A tryptophan sits on a helix of the OmpR/PhoB-type domain-containing protein from an unclassified Streptomyces, with two valines, a glutamate and an arginine following on the next turns. That protein is our target, and the binder is an antibody Fv. Every structure and binding effect described here is inferred by computation, and none has been observed in an experiment.

The target sequence: MTRIPLTPTHWHLVEVLVRNSGRLVSRQQLLEEVWGPSRTTPGHYLRVCMAQLRRKLETDPARPRHFVTAPGKGYRFDP

The starting design: VH: EVQLVESGGGLVQPGGSLRLSCAASGFFSSNTSMHWVRQAPGKGLEWVAEFNPGKGTTYYADSVKGRFTISADTSKNTAYLQMNSLRAEDTAVYYCARTLHLNILGIYIPLRQYWGQGTLVTVSS VL: DIQMTQSPSSLSASVGDRVTITCRASQSISSNLAWYQQKPGKAPKLLIYSADILKSGVPSRFSGSRSGTDFTLTISSLQPEDFATYYCQQSSSNPYTFGQGTKVEIK

Computed backbone of the complex, before any changes:
């Protein structure tokens, strides 16, 4: 039986990306939707969360097929 | 926040027709399946129909096949259920539902489900 | 069509009790089984998908298991807010049939 041990925060991040499937989601939008509009969340939290998602959900986390970085802009989910 | 709102329910005579609508605020994506589920008074849940826009496929329960048609207008974020040749046994609360899903690593994951509050259809003489 | 036979149809239990509800599929559905909770006048709420994966935000007292075509929903310590009707639903093949439901009443 396979389990995907992601935190509530990681599941929320996945939901936002998949809801916008095929579309760029900016770093600012992801930070606001997942952690709220406060400036208390450092931007590196998003980078760490994305790396963790890839380790759990990608066949090859170093060459992601689904959770793709748009350098300098944000992230996108590709189906 | 995504909300689903059903409309179009009401009283209709046997043999009549109704069209139910399910409007969504927010999104329509290829990772979304659209469903109609009904519940007759005092009874359990019955799945009625599915539209999968990612695959372009529709499916129906045998009890409604040939009489009901599910469709969607992506520009309006609205799904429809056209109900023809209505019968007394079609009397139910009709829920629309949407599942945001992920298929990855061979696993189907329902990330989020959205349900409307239901609309009552009464088929009676 | 795949038949989902759910039992019991109703039960009464006290706060703190362990409650077990079962569903049997008429043929193999692998782990394509979901559990829903429905309170009167409300739409169903997903609790468990893929037989044993707890949906985010659902209390850990809920768990699911599979043995062949037999599926079990367990509430380890029943709480007053858990009084509801519970449904299983298979998603292996269309039509995605529901079980008949189990009404859980708190004594």
């Amino acid at each position: 039986m396979t389990r995907i041990p992601l935190t509530p925060t990681h599941w929320h991040l996945v939901e936002v990306l998949v809801r916008n499937s095929g579309r760029l989601v900016s770093r600012q939008q992801l930070l606001e939707e997942v952690w709220g509009p406060s400036r208390t969340t450092p931007g590196h939290y998003l980078r760490v969360c994305m790396a963790q998602l890839r380790r759990k959900l990608e066949t090859d986390p170093a060459r992601p097929r689904h959770f793709v970085t748009a350098p300098g802009k944000g992230y996108r989910f590709d189906p | 926040e995504v909300q689903l709102v059903e409309s179009g329910g009401g009283l209709v005579q046997p043999g009549g027709s109704l069209r139910l609508s399910c409007a969504a605020s927010g999104f329509f994506s290829s990772n979304t399946s659209m469903h109609w589920v009904r519940q007759a008074p005092g009874k359990g849940l019955e799945w009625v129909a599915e539209f999968n826009p990612g695959k372009g496929t529709t499916y129906y329960a045998d009890s409604v096949k040939g009489r009901f048609t599910i469709s969607a207008d992506t520009s309006k974020n609205t799904a429809y259920l056209q109900m023809n040749s209505l019968r007394a046994e079609d009397t139910a609360v009709y829920y629309c539902a949407r599942t945001l899903h992920l298929n990855i690593l061979g696993i189907y994951i329902p990330l989020r489900q959205y349900w409307g509050q239901g609309t009552l259809v009464t088929v009676s003489s | 069509d795949i038949q989902m036979t759910q039992s019991p149809s109703s039960l009464s239990a006290s706060v703190g009790d362990r409650v077990t509800i079962t569903c049997r599929a008429s043929q193999s559905i692998s782990s394509n089984l979901a559990w829903y909770q429905q309170k009167p006048g409300k739409a169903p709420k997903l609790l468990i998908y893929s037989a044993d994966i707890l949906k985010s935000g659902v209390p850990s007292r809920f768990s699911g298991s599979r043995s062949g075509t037999d599926f079990t929903l367990t509430i380890s310590s029943l709480q007053p807010e858990d009084f509801a009707t519970y449904y299983c639903q298979q998603s292996s093949s269309n039509p995605y049939t529901f079980g008949q439901g189990t009404k859980v009443e708190i004594k």

Numbering runs sequentially along each chain, with no antibody scheme applied. At the start, heavy CDR-H3 supplies most of the interface, laying leucines and isoleucines against target W11, V14, V18, L57 and F77, while heavy R112 forms a salt bridge with target E15. Each step is compared with the reference, the best design so far.

Step 1 combines heavy I107L, heavy L111Y and light S31I, and is predicted to weaken binding greatly. In the reference, heavy I107 rests against target T2 and I4, heavy L111 nestles among target W11, V14 and V18, and light S31 grazes target M1. The variant cannot be placed reliably on the target. A tyrosine may be too large for the leucine's spot, but no single change can be blamed, and all three are dropped.

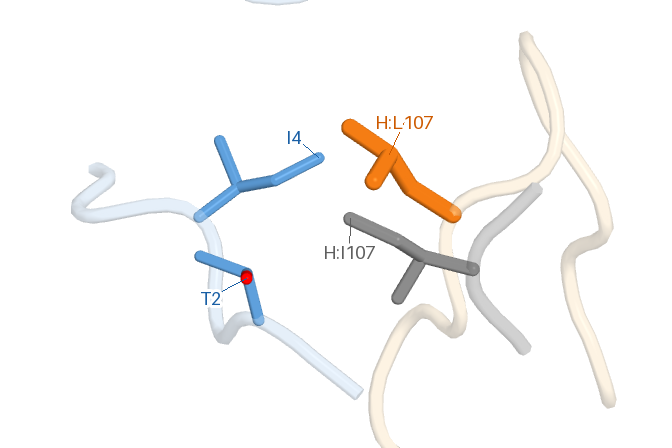
Heavy I107L beside target T2 and I4, with the old side chain in gray, the new one in orange and target residues in blue. The close-ups each come from a single predicted structure, whose polar contacts are dashed; a bond that most other predictions lack is treated as absent in the text.

With heavy L102I, step 2 comes out behind in the prediction. This CDR-H3 leucine lies against target F77, on a strand, and the isoleucine version yields no trustworthy arrangement to inspect. The two are about equally hydrophobic, so shape may be what matters: isoleucine branches closer to the backbone. Leucine stays.

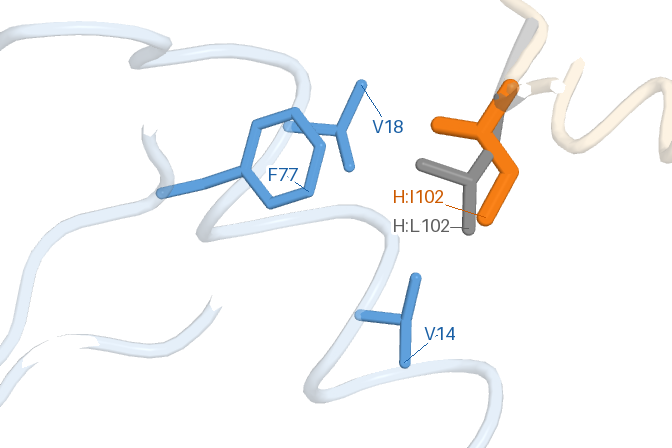
Heavy L102I with target V14, V18 and F77.

Step 3 makes heavy L105W, and predicted affinity is far lower. The leucine, also in CDR-H3, leans on target L57, while the tryptophan variant has no dependable docked structure. A broad, rigid ring may be hard to accommodate here, and the change is discarded.

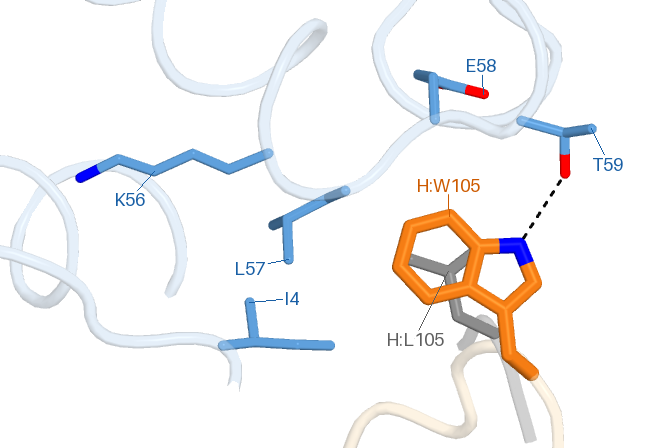
Heavy L105W near target I4 and K56 through T59.

Heavy F28T, in step 4, is predicted to strengthen binding. The CDR-H1 phenylalanine has no lasting contact with the target. Threonine sits against target R23, and its backbone hydrogen-bonds to the backbone of target R19, which also gains heavy V2 as a neighbor. The smaller side chain plausibly lets the loop settle closer. This becomes the reference.

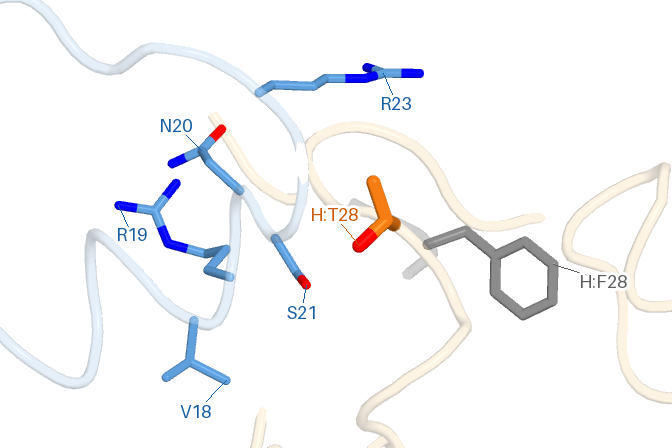
Heavy F28T with target V18, R19, N20, S21 and R23.

Step 5 tries heavy I107L alone, and it comes out ahead in the prediction. In the current reference the isoleucine only brushes target I4, whereas leucine fits against both M1 and I4. Moving the branch outward seems to suit the target's N-terminal loop, and the change is kept. It also suggests that the trouble in step 1 came from the other changes or from their combination.

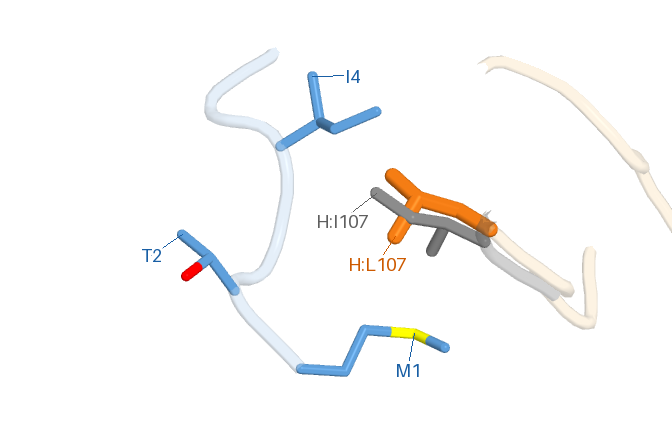
Heavy I107L with target M1, T2 and I4.

In step 6, heavy I104E is predicted to diminish binding sharply. This CDR-H3 isoleucine occupies a largely hydrophobic patch formed by target L57, H66 and F67. Glutamate shifts toward target F77 and P79 while keeping H66, and probably pays for partly burying a charge without a salt bridge. New contacts from heavy S29 to target V18 and R19 do not compensate, so the reference stands.

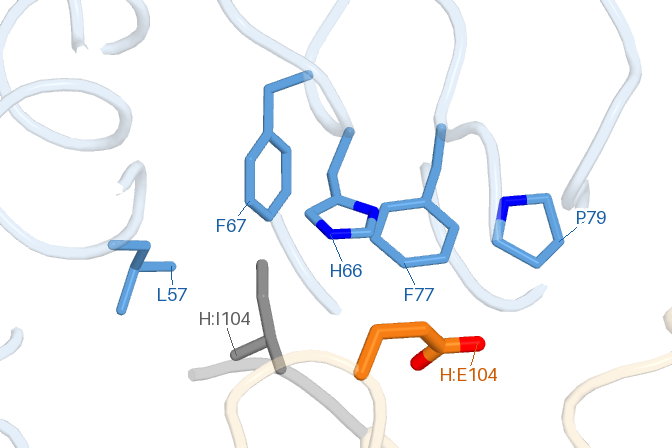
Heavy I104E among target L57, H66, F67, F77 and P79.

Step 7 brings heavy L105R, heavy I109S and light Y96W, a design predicted to bind better. Arginine gives up target L57 and just reaches H66, serine trades packing on target W11 for glancing contact with I4 and W11, and light position 96 makes no steady contact either way. The gains appear elsewhere: heavy L102 meets target V14, heavy I104 meets target F77, and light S31 meets target R3. CDR-H3 may be reseating itself, though the credit cannot be divided. All three changes carry forward.

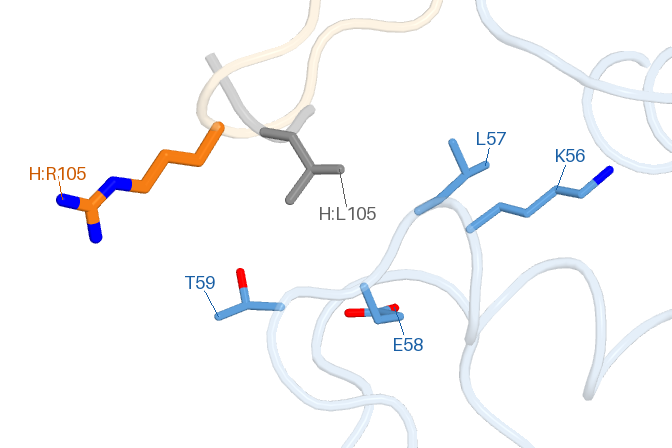
Heavy L105R beside target K56, L57, E58 and T59.

Heavy I104L, heavy P110V and light S91Y make up step 8, and together are predicted to boost binding. Heavy position 104 exchanges target L57 for F67, keeping H66 and F77. The valine skims target W11 as the proline does, and light position 91 stays out of steady contact. Target E15 loses its salt bridge to heavy R112 and its hydrogen bond to heavy Y114, but gains packing from heavy L111 and light Y49, while light I53 lets go of target R3. Better packing may outweigh these losses. The trio joins the reference, with individual contributions unknown.

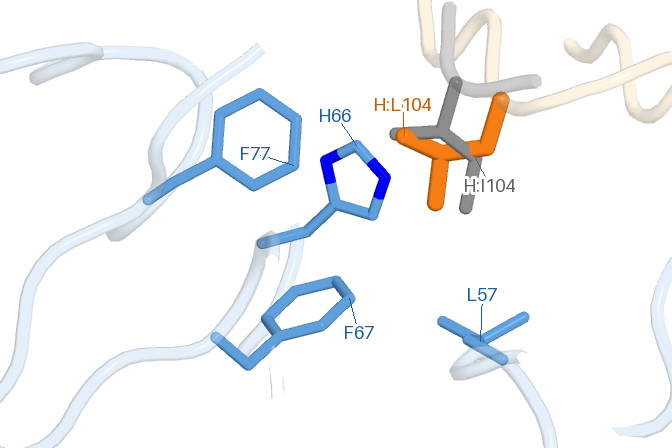
Heavy I104L with target L57, H66, F67 and F77.

Step 9, heavy G54K, leaves predicted affinity about level. Neither residue at this CDR-H2 position engages the target, which may explain the indifference. Light I53 regains target R3 without evident benefit, and glycine remains.

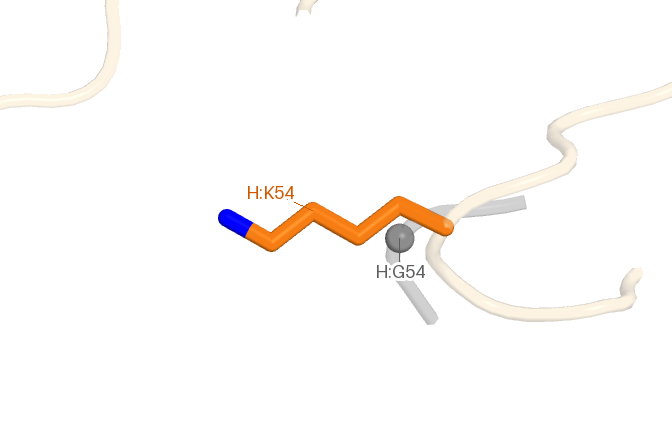
Heavy G54K, with no target residue near enough to draw.

With light S28D, step 10 is predicted to bind about as well as the reference. The CDR-L1 serine has no stable partner on the target, while aspartate hydrogen-bonds to the backbone of target M1. A bond to a chain end may be worth little more than the bonds to water it replaces. The change is not kept.

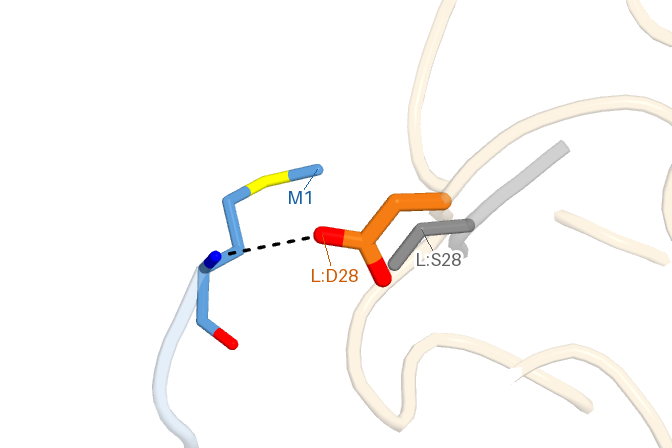
Light S28D beside target M1.

Step 11 groups heavy G54K, Y108F and R112D, and predicted affinity is lower. The lysine again finds no partner, and the phenylalanine gains a contact with target M1 that the tyrosine lacks. Aspartate takes arginine's place against target E15, bringing two negative charges together. Heavy N31 also loses target V18 and S21, and light S30 loses target M1. Repulsion is a reasonable suspect, though this step cannot isolate it. The set is dropped.

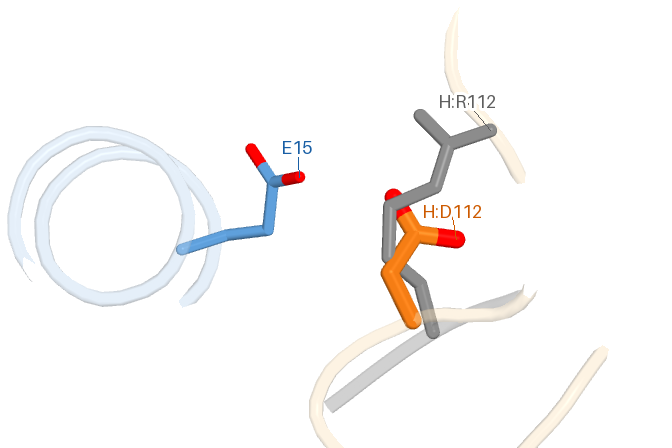
Heavy R112D next to target E15.

Heavy R112D by itself, in step 12, is predicted to weaken binding. Where arginine lies along target E15, aspartate again puts acid beside acid. Heavy Y114 recovers its hydrogen bond to E15, but light Y49 loses its bonds to target H12 and E15, and light S30 slips off target M1. Since the reference already lacks the salt bridge, the cost more likely comes from repulsion and disturbed neighbors. Arginine stays, and its replacement could be enough to account for step 11.

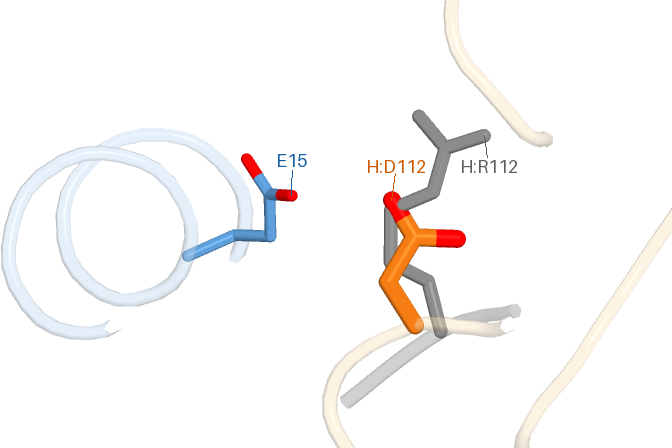
The single change heavy R112D with target E15.

Step 13 introduces heavy L100E and comes out far behind in the prediction. This CDR-H3 leucine spans target E15, V18 and R19, and with glutamate the complex has no reliable geometry. Although R19 might look like a partner for an acid, the change would also put charge against V18 and near E15, probably a poor trade. Leucine is retained.

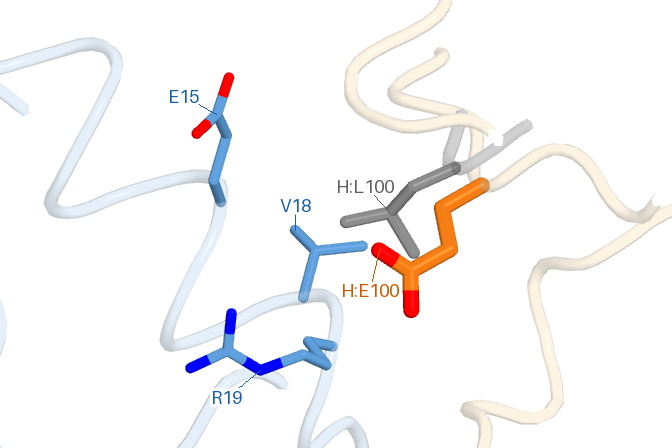
Heavy L100E with target E15, V18 and R19.

In step 14, the design carrying heavy T32Y, H101T and R112D is predicted to bind much worse. Heavy position 32 goes from no steady contact to grazing target R19, and position 101 only brushes target V18 before and after. Position 112 leaves target E15 for a faint touch on R19. Heavy S109 gains target W11, but heavy V2, G26 and F27 all lose their hold on R19. That may explain why the fall exceeds that of R112D alone. None of these is adopted.

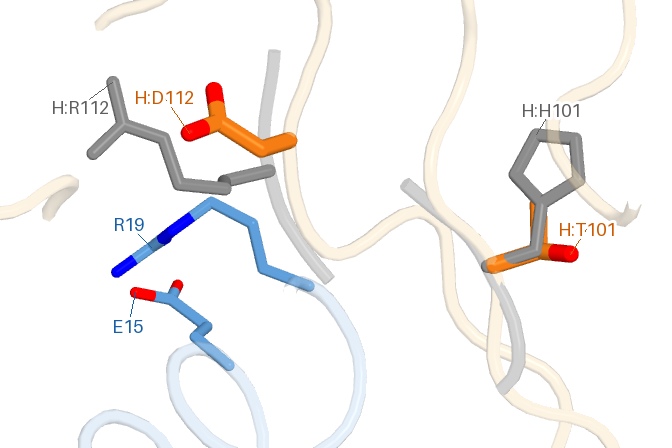
Heavy R112D and H101T with target E15 and R19.

Light L54T, in step 15, makes no appreciable difference to predicted binding. Both residues at this CDR-L2 position hydrogen-bond to target H12 through their own backbone, so the side chain presumably matters little. The reference is unchanged.

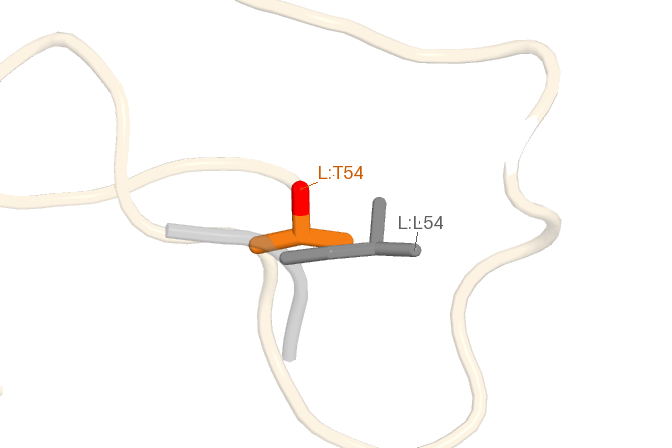
Light L54T, shown without any target residue.

The best design overall is the one from step 8, carrying heavy F28T, I104L, L105R, I107L, I109S and P110V with light S91Y and Y96W. It is predicted to bind far better than the start, although its modelled interface is only moderately certain.

Its sequence: VH: EVQLVESGGGLVQPGGSLRLSCAASGFTSSNTSMHWVRQAPGKGLEWVAEFNPGKGTTYYADSVKGRFTISADTSKNTAYLQMNSLRAEDTAVYYCARTLHLNLRGLYSVLRQYWGQGTLVTVSS VL: DIQMTQSPSSLSASVGDRVTITCRASQSISSNLAWYQQKPGKAPKLLIYSADILKSGVPSRFSGSRSGTDFTLTISSLQPEDFATYYCQQYSSNPWTFGQGTKVEIK

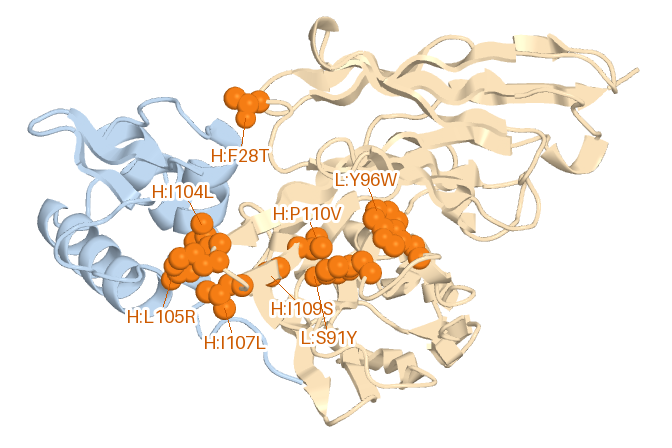
The whole final complex, with the target in pale blue, the binder in pale orange and side chains that differ from the start as orange spheres.

For this target, the predictions favor a CDR-H3 rich in leucine. Heavy L100 and L111 cover the target helix from W11 to R19, heavy L102 bridges target V14 and F77, and heavy L104 lies on target H66, F67 and F77. Leucine is also preferred to isoleucine at heavy 107, though it is not among the final model's main contacts.

Around that core, the predictions favor threonine over phenylalanine at heavy 28, where CDR-H1 holds target R19, and arginine over aspartate at heavy 112. The light chain completes the modelled interface, with Y49, S50 and I53 around target W11 and H12, and light D52 pairing with target R3.

The changes to avoid are acids at heavy 100, 104 and 112, isoleucine at heavy 102 and tryptophan at heavy 105. Tyrosine at heavy 111 is suspect but untested alone, and the peripheral changes at heavy 54, light 28 and light 54 offer little predicted gain.